The target is a DUF4274 domain-containing protein from Sedimenticola selenatireducens: MIDRKARDKAAEHIRRFISGQISNFKLEKDTPNTEDRGVLAIYHSLWCYYDDFIEHKLSGEMALPDETLRQLTRWVIFLHSDEEYLWPAISYPGVRPIEHGFFSKLLNGPDKEQKFMAAGDYSVWPFIDKDTYNIARKRPKLLSAKVNGSTNSDNQ

The starting binder is a helical miniprotein of 93 residues: MNYIEHFLFFAKIFEQAKDRELKLFALKKMARGALKVIEEFSGLKSEEYLKVRDELREIIEEVKKGTDKPEEVHERLVKVFLRLVEIIKKELQ

The site spans two stretches of the target. One runs from His44, Trp47 and Cys48 in a helix into a loop bearing acidic Asp51 and Asp52 and hydrophobic Phe53 and Ile54. The other, mostly loop, mixes Tyr92, Arg96, Glu99 and His100 with nonpolar Ile98, Phe103, Leu106 and Leu107. All structures and binding changes described here are computational predictions, not experimental observations.

Each variant is compared with its parent, the best design so far. The first combines K29G and R32D in helix 2 with E58D in helix 3, and is a poorer predicted binder. Neither it nor the parent can be placed reliably on the target, so contacts cannot say why, though glycine generally destabilizes helices.

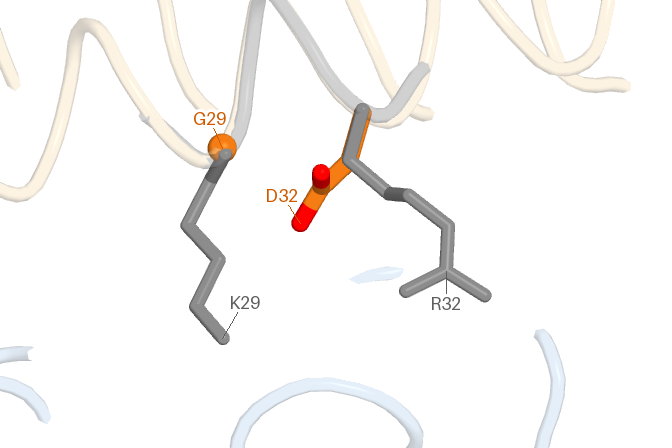
R32D and K29G, with the old binder laid onto the new pose, old side chains gray and new ones orange; target residues, blue in close-ups, are too distant to draw here. The close-ups each come from a single predicted structure, whose polar contacts are dashed; only those that persist from model to model count as bonds in the text.

F10L and Q16Y in helix 1, with K65N in helix 3, also give a poorer predicted binder. Its position remains uncertain, and no single change can be blamed.

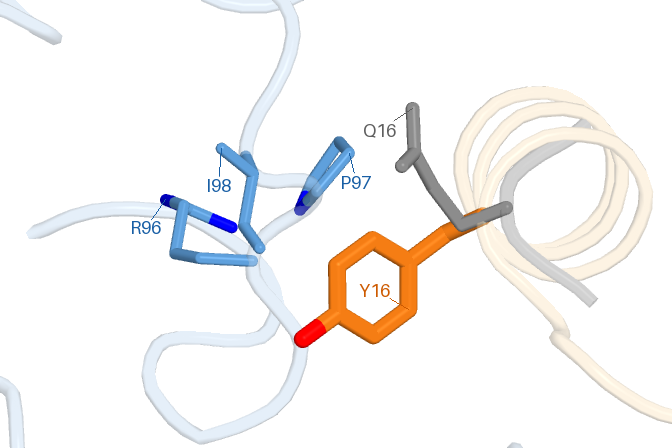
Q16Y near target Arg96, Pro97 and Ile98, with the old binder laid onto the new pose.

With F9D, F10Y and R32H, the design is again a poorer predicted binder. Replacing hydrophobic Phe9 with a charged residue could be costly, but there is no dependable interface to inspect.

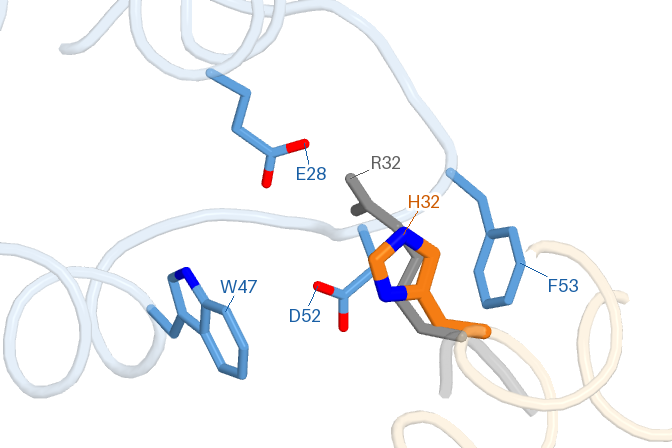
R32H among target Glu28, Trp47, Asp52 and Phe53.

H6W alone makes a poorer predicted binder. The larger ring on helix 1 leaves the binding arrangement unresolved.

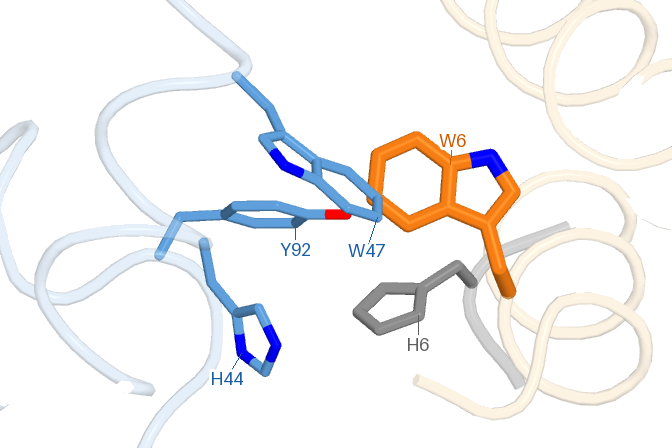
H6W beside target His44, Trp47 and Tyr92.

The K29V variant is likewise a poorer predicted binder. Valine removes a positive charge and is less suited to helices, but without trustworthy contacts either explanation is a guess.

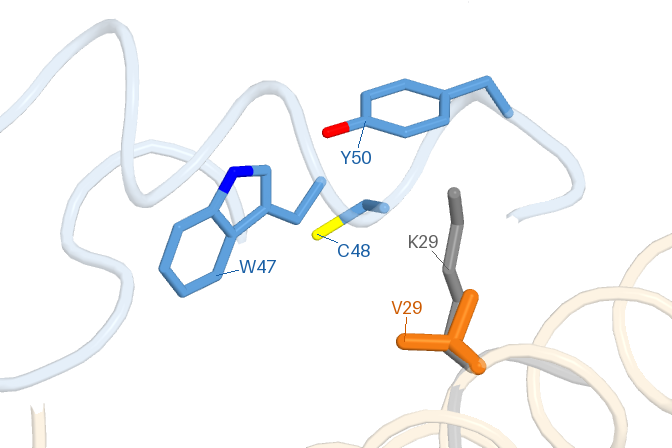
K29V near target Trp47, Cys48 and Tyr50, with the old binder laid onto the new pose.

Pairing Y3I in helix 1 with K29Y yields a poorer predicted binder, still with no clear placement. Every replacement of binder Lys29 has now lost, suggesting that lysine is useful there, although only valine is tested alone.

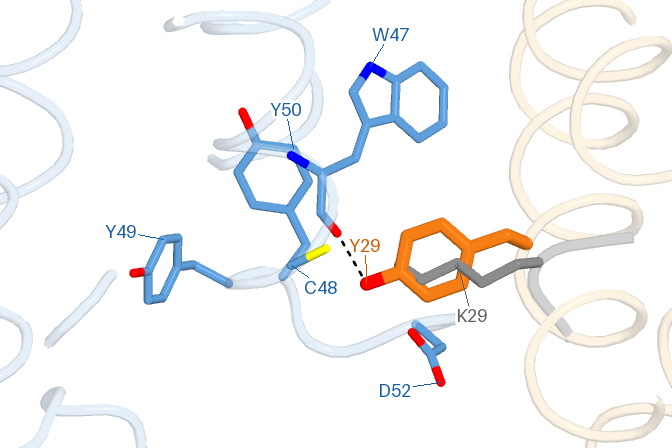
K29Y with target Trp47, Cys48, Tyr49, Tyr50 and Asp52.

The variant carrying I13F and K28R is a comparable predicted binder, and neither change is kept. It does, however, have a readable interface. Arg28, on binder helix 2, forms a salt bridge with target Asp51 and lies against Phe53, while binder Phe13 finds no lasting partner.

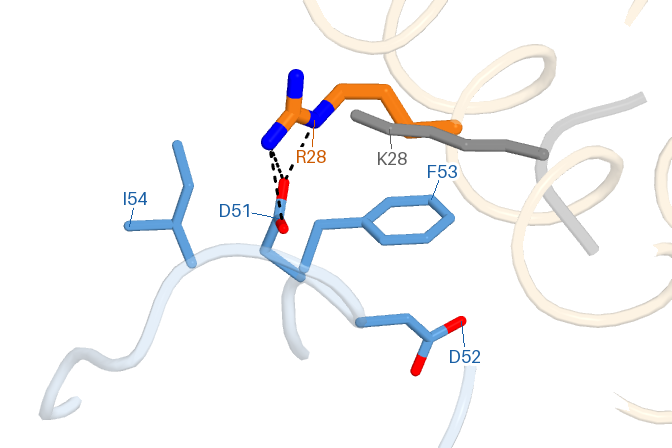
K28R beside target Asp51, Asp52, Phe53 and Ile54.

Y3R with L35E produces a poorer predicted binder. Both put charges in place of hydrophobic side chains, in helices 1 and 2, but the complex is too uncertain to reveal a cause.

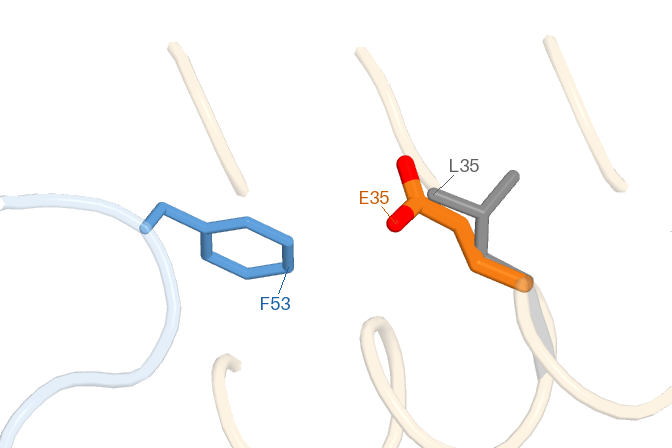
L35E near target Phe53, with the old binder laid onto the new pose.

Together, L8I, F10W and K28R make a better predicted binder, which becomes the parent. Where the start had no defined contacts, binder Arg28 pairs with target Asp51 and rests on Phe53 and Ile54. Arginine plausibly suits this loop because its flat, charged end can meet both a carboxylate and a ring. Binder Trp10 hydrogen bonds to target Tyr92, which a phenylalanine side chain cannot do, and binder Ile8 grazes target Leu106. The credit cannot be divided, especially as K28R brought no gain alongside I13F.

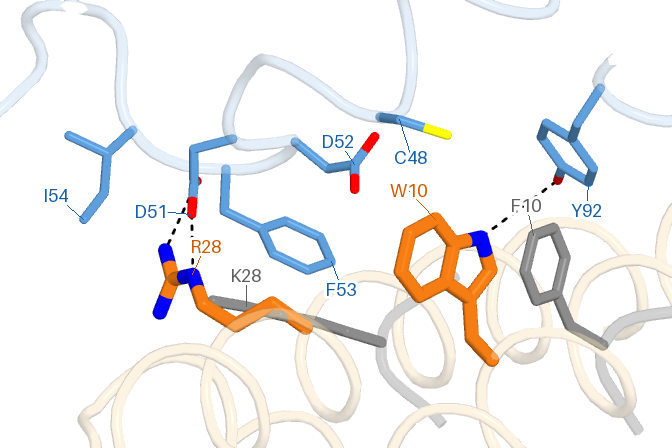
K28R and F10W with target Cys48, Asp51, Phe53, Ile54 and Tyr92.

K12T, in helix 1, gives a far better predicted binder and is carried forward. Binder Lys12 leaned on target Leu106, whereas Thr12 sits against target Ser104 and hydrogen bonds to its backbone. The whole binder shifts: its Ile8 takes over target Phe103 and Leu107, its Phe9 leaves those for target Arg96, and its Ile13 loses Phe103. The shorter side chain may let the helix settle more snugly along this loop.

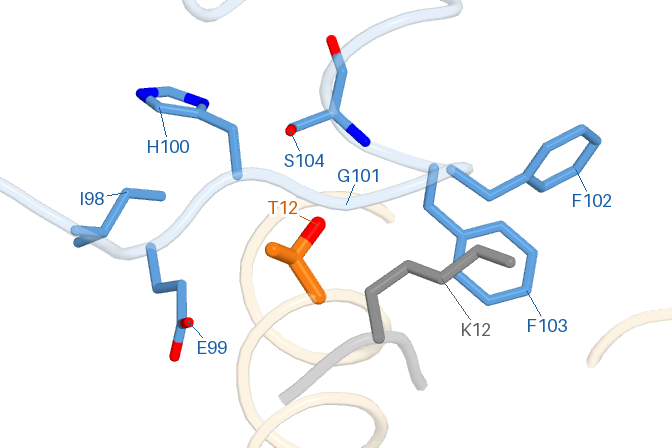
K12T along the target stretch from Ile98 to Ser104.

The F25A variant is a poorer predicted binder. Phe25, on binder helix 2, covered target Cys48 and Tyr50, and alanine holds neither. Helix 1 also loses its contact with target Arg96 and its hydrogen bonds to the backbone of Phe102 and Ser104, so the ring probably steadies the wider interface.

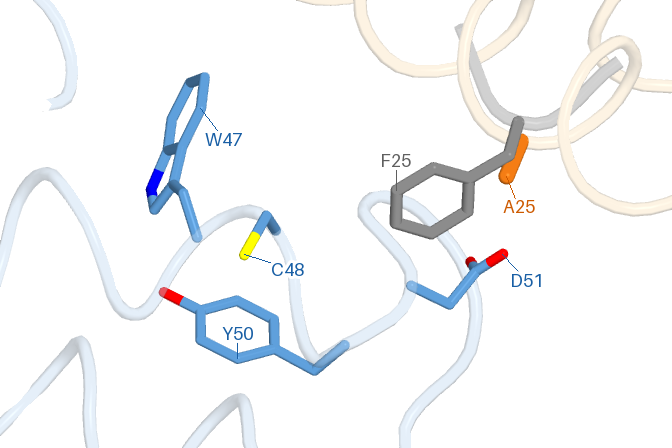
F25A beside target Trp47, Cys48, Tyr50 and Asp51.

Combining F9M with L35E results in a poorer predicted binder. Methionine keeps the old ring's contacts with target Tyr92 and Ile98 but drops Arg96, while glutamate touches target Phe53 as leucine did. Binder Met1 and Glu5 gain target Tyr92 and Ser91, respectively, but this may not repay the hydrogen bonds lost by binder Trp10 and Thr12.

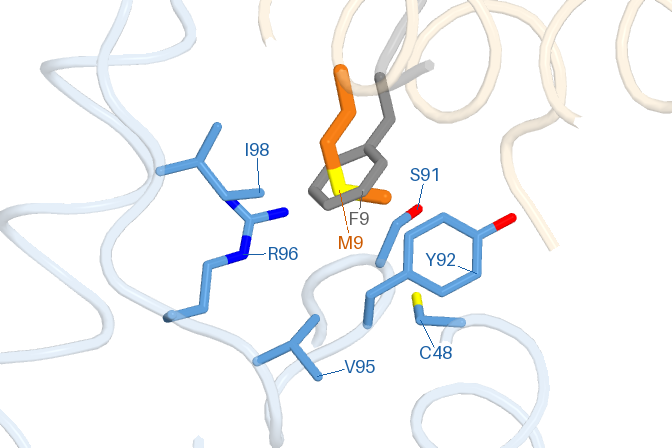
F9M among target Tyr92, Val95, Arg96 and Ile98.

Q16R with L35E makes a better predicted binder, and both changes enter the parent. Binder Gln16 already touched target Glu99, and arginine adds a salt bridge to it. Binder Glu35 stays against target Phe53, joined there by binder Arg32, which gives up salt bridges to target Glu28 and Asp52. The new charge pair is the likeliest source of the gain, since L35E appears in two losing variants, but Q16R is not tested alone.

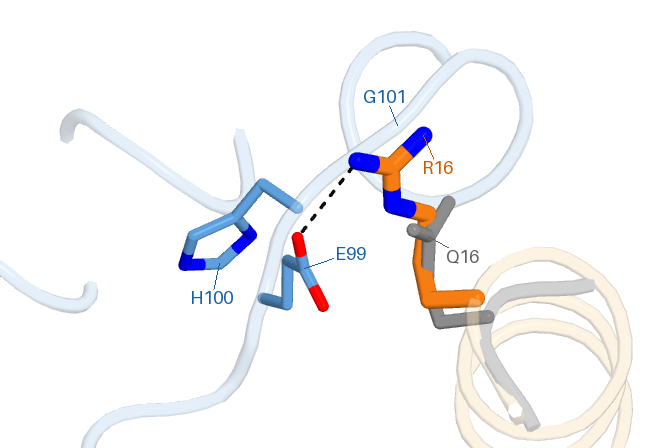
Q16R beside target Glu99, His100 and Gly101.

On this parent, H6W gives a far poorer predicted binder. Binder His6 lay against target Trp47 and hydrogen bonded to Tyr92. Tryptophan touches both and has a backbone hydrogen bond with Tyr92, yet binder Trp10 loses that tyrosine and binder Thr12 loses its bond to target Ser104. The ring may be too bulky here, which would also fit its earlier loss.

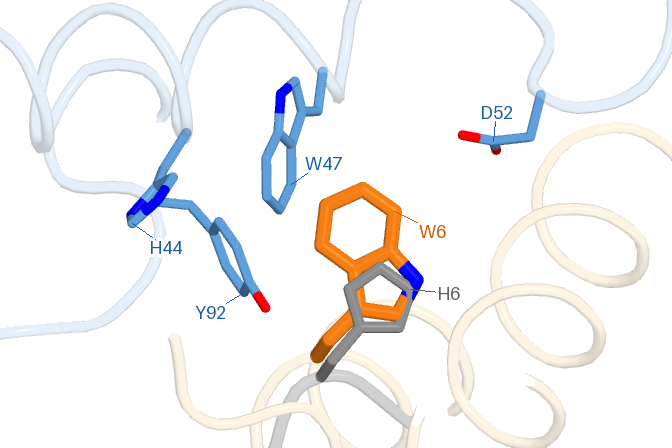
H6W with target His44, Trp47, Asp52 and Tyr92.

The variant with E15R, R16H and E35W is also a far poorer predicted binder. Glu15, on binder helix 1, lay along target Gly101 to Phe103 and hydrogen bonded to the Phe102 backbone, whereas arginine only brushes that loop. Binder His16 trades the salt bridge to target Glu99 for a hydrogen bond, and binder Trp35 loses target Phe53. Binder Trp10 also lets go of target Tyr92. Any of these losses could contribute.

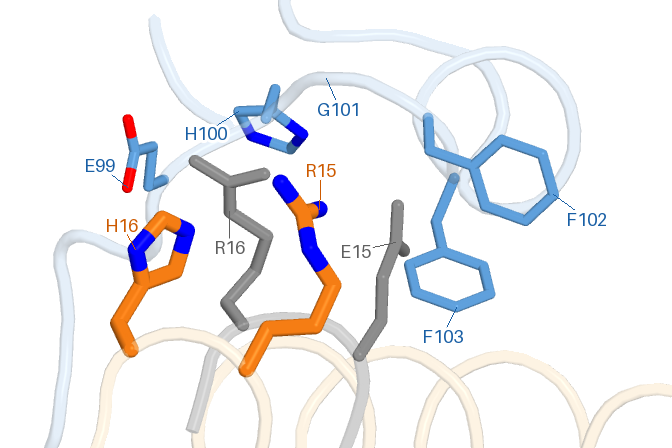
E15R and R16H along target Glu99 to Phe103.

M1P, F9M and L82I together give a better predicted binder, and all are kept. At the binder's tip, Pro1 retains target His44 and Tyr92 but releases Trp47. Binder Met9 keeps only target Ile98, while Ile82 on helix 4 reaches target Leu106, which leucine did not hold. Binder Asn2 gains backbone hydrogen bonds with target Ser91 and Tyr92, and binder Glu5 a salt bridge with target Arg96. These gains seem to outweigh the bonds to Tyr92 lost by binder His6 and Trp10. F9M has now lost and won in different company, so its own effect is unclear.

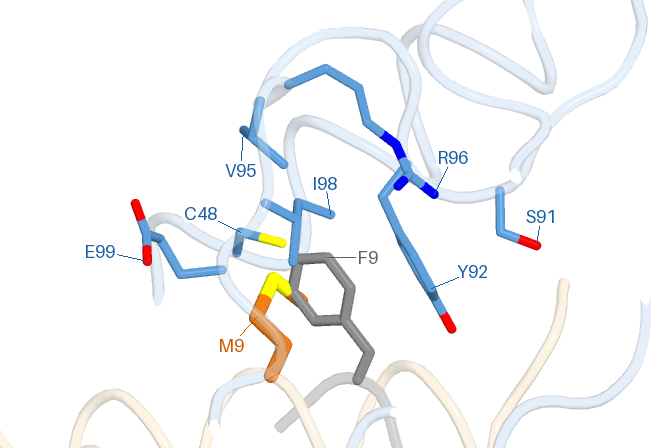
F9M with target Ser91, Tyr92, Arg96, Ile98 and Glu99.

That variant is the best overall and a far better predicted binder than the start. It carries M1P, L8I, F9M, F10W, K12T, Q16R, K28R, L35E and L82I.

Its sequence is: PNYIEHFIMWATIFERAKDRELKLFALRKMARGAEKVIEEFSGLKSEEYLKVRDELREIIEEVKKGTDKPEEVHERLVKVFIRLVEIIKKELQ

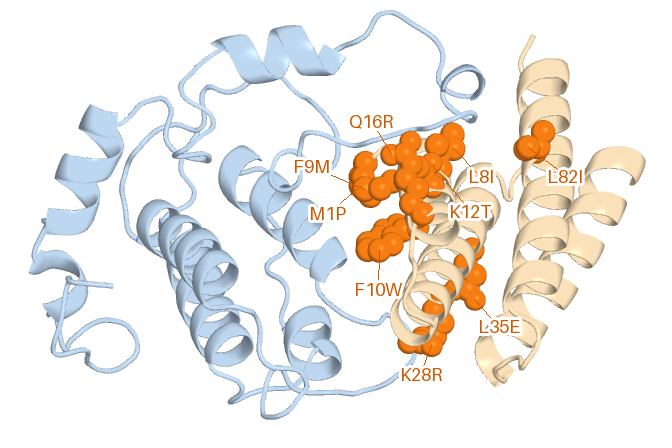
The final complex, with the target pale blue, the binder pale orange and side chains that differ from the start as orange spheres.

For this target, the predictions favor complementary charges set beside hydrophobic packing. On binder helix 2, that means basic Arg28 and Lys29 facing target Asp51 and Asp52, an aromatic Phe25 against target Tyr50, and long side chains at 32 and 35 around target Phe53. On helix 1, they favor Arg16 opposite target Glu99, Glu5 opposite target Arg96, and nonpolar residues at 8 and 9 for target Ile98, Phe103, Leu106 and Leu107, supported by Ile82 from helix 4.

The clearest single predicted gain is a small, polar threonine at binder position 12, which ends up hydrogen bonded to the backbone of target His100. The predictions argue against tryptophan at binder position 6, shrinking Phe25 to alanine and replacing Lys29, and, less certainly, against reversing the charge of Glu15.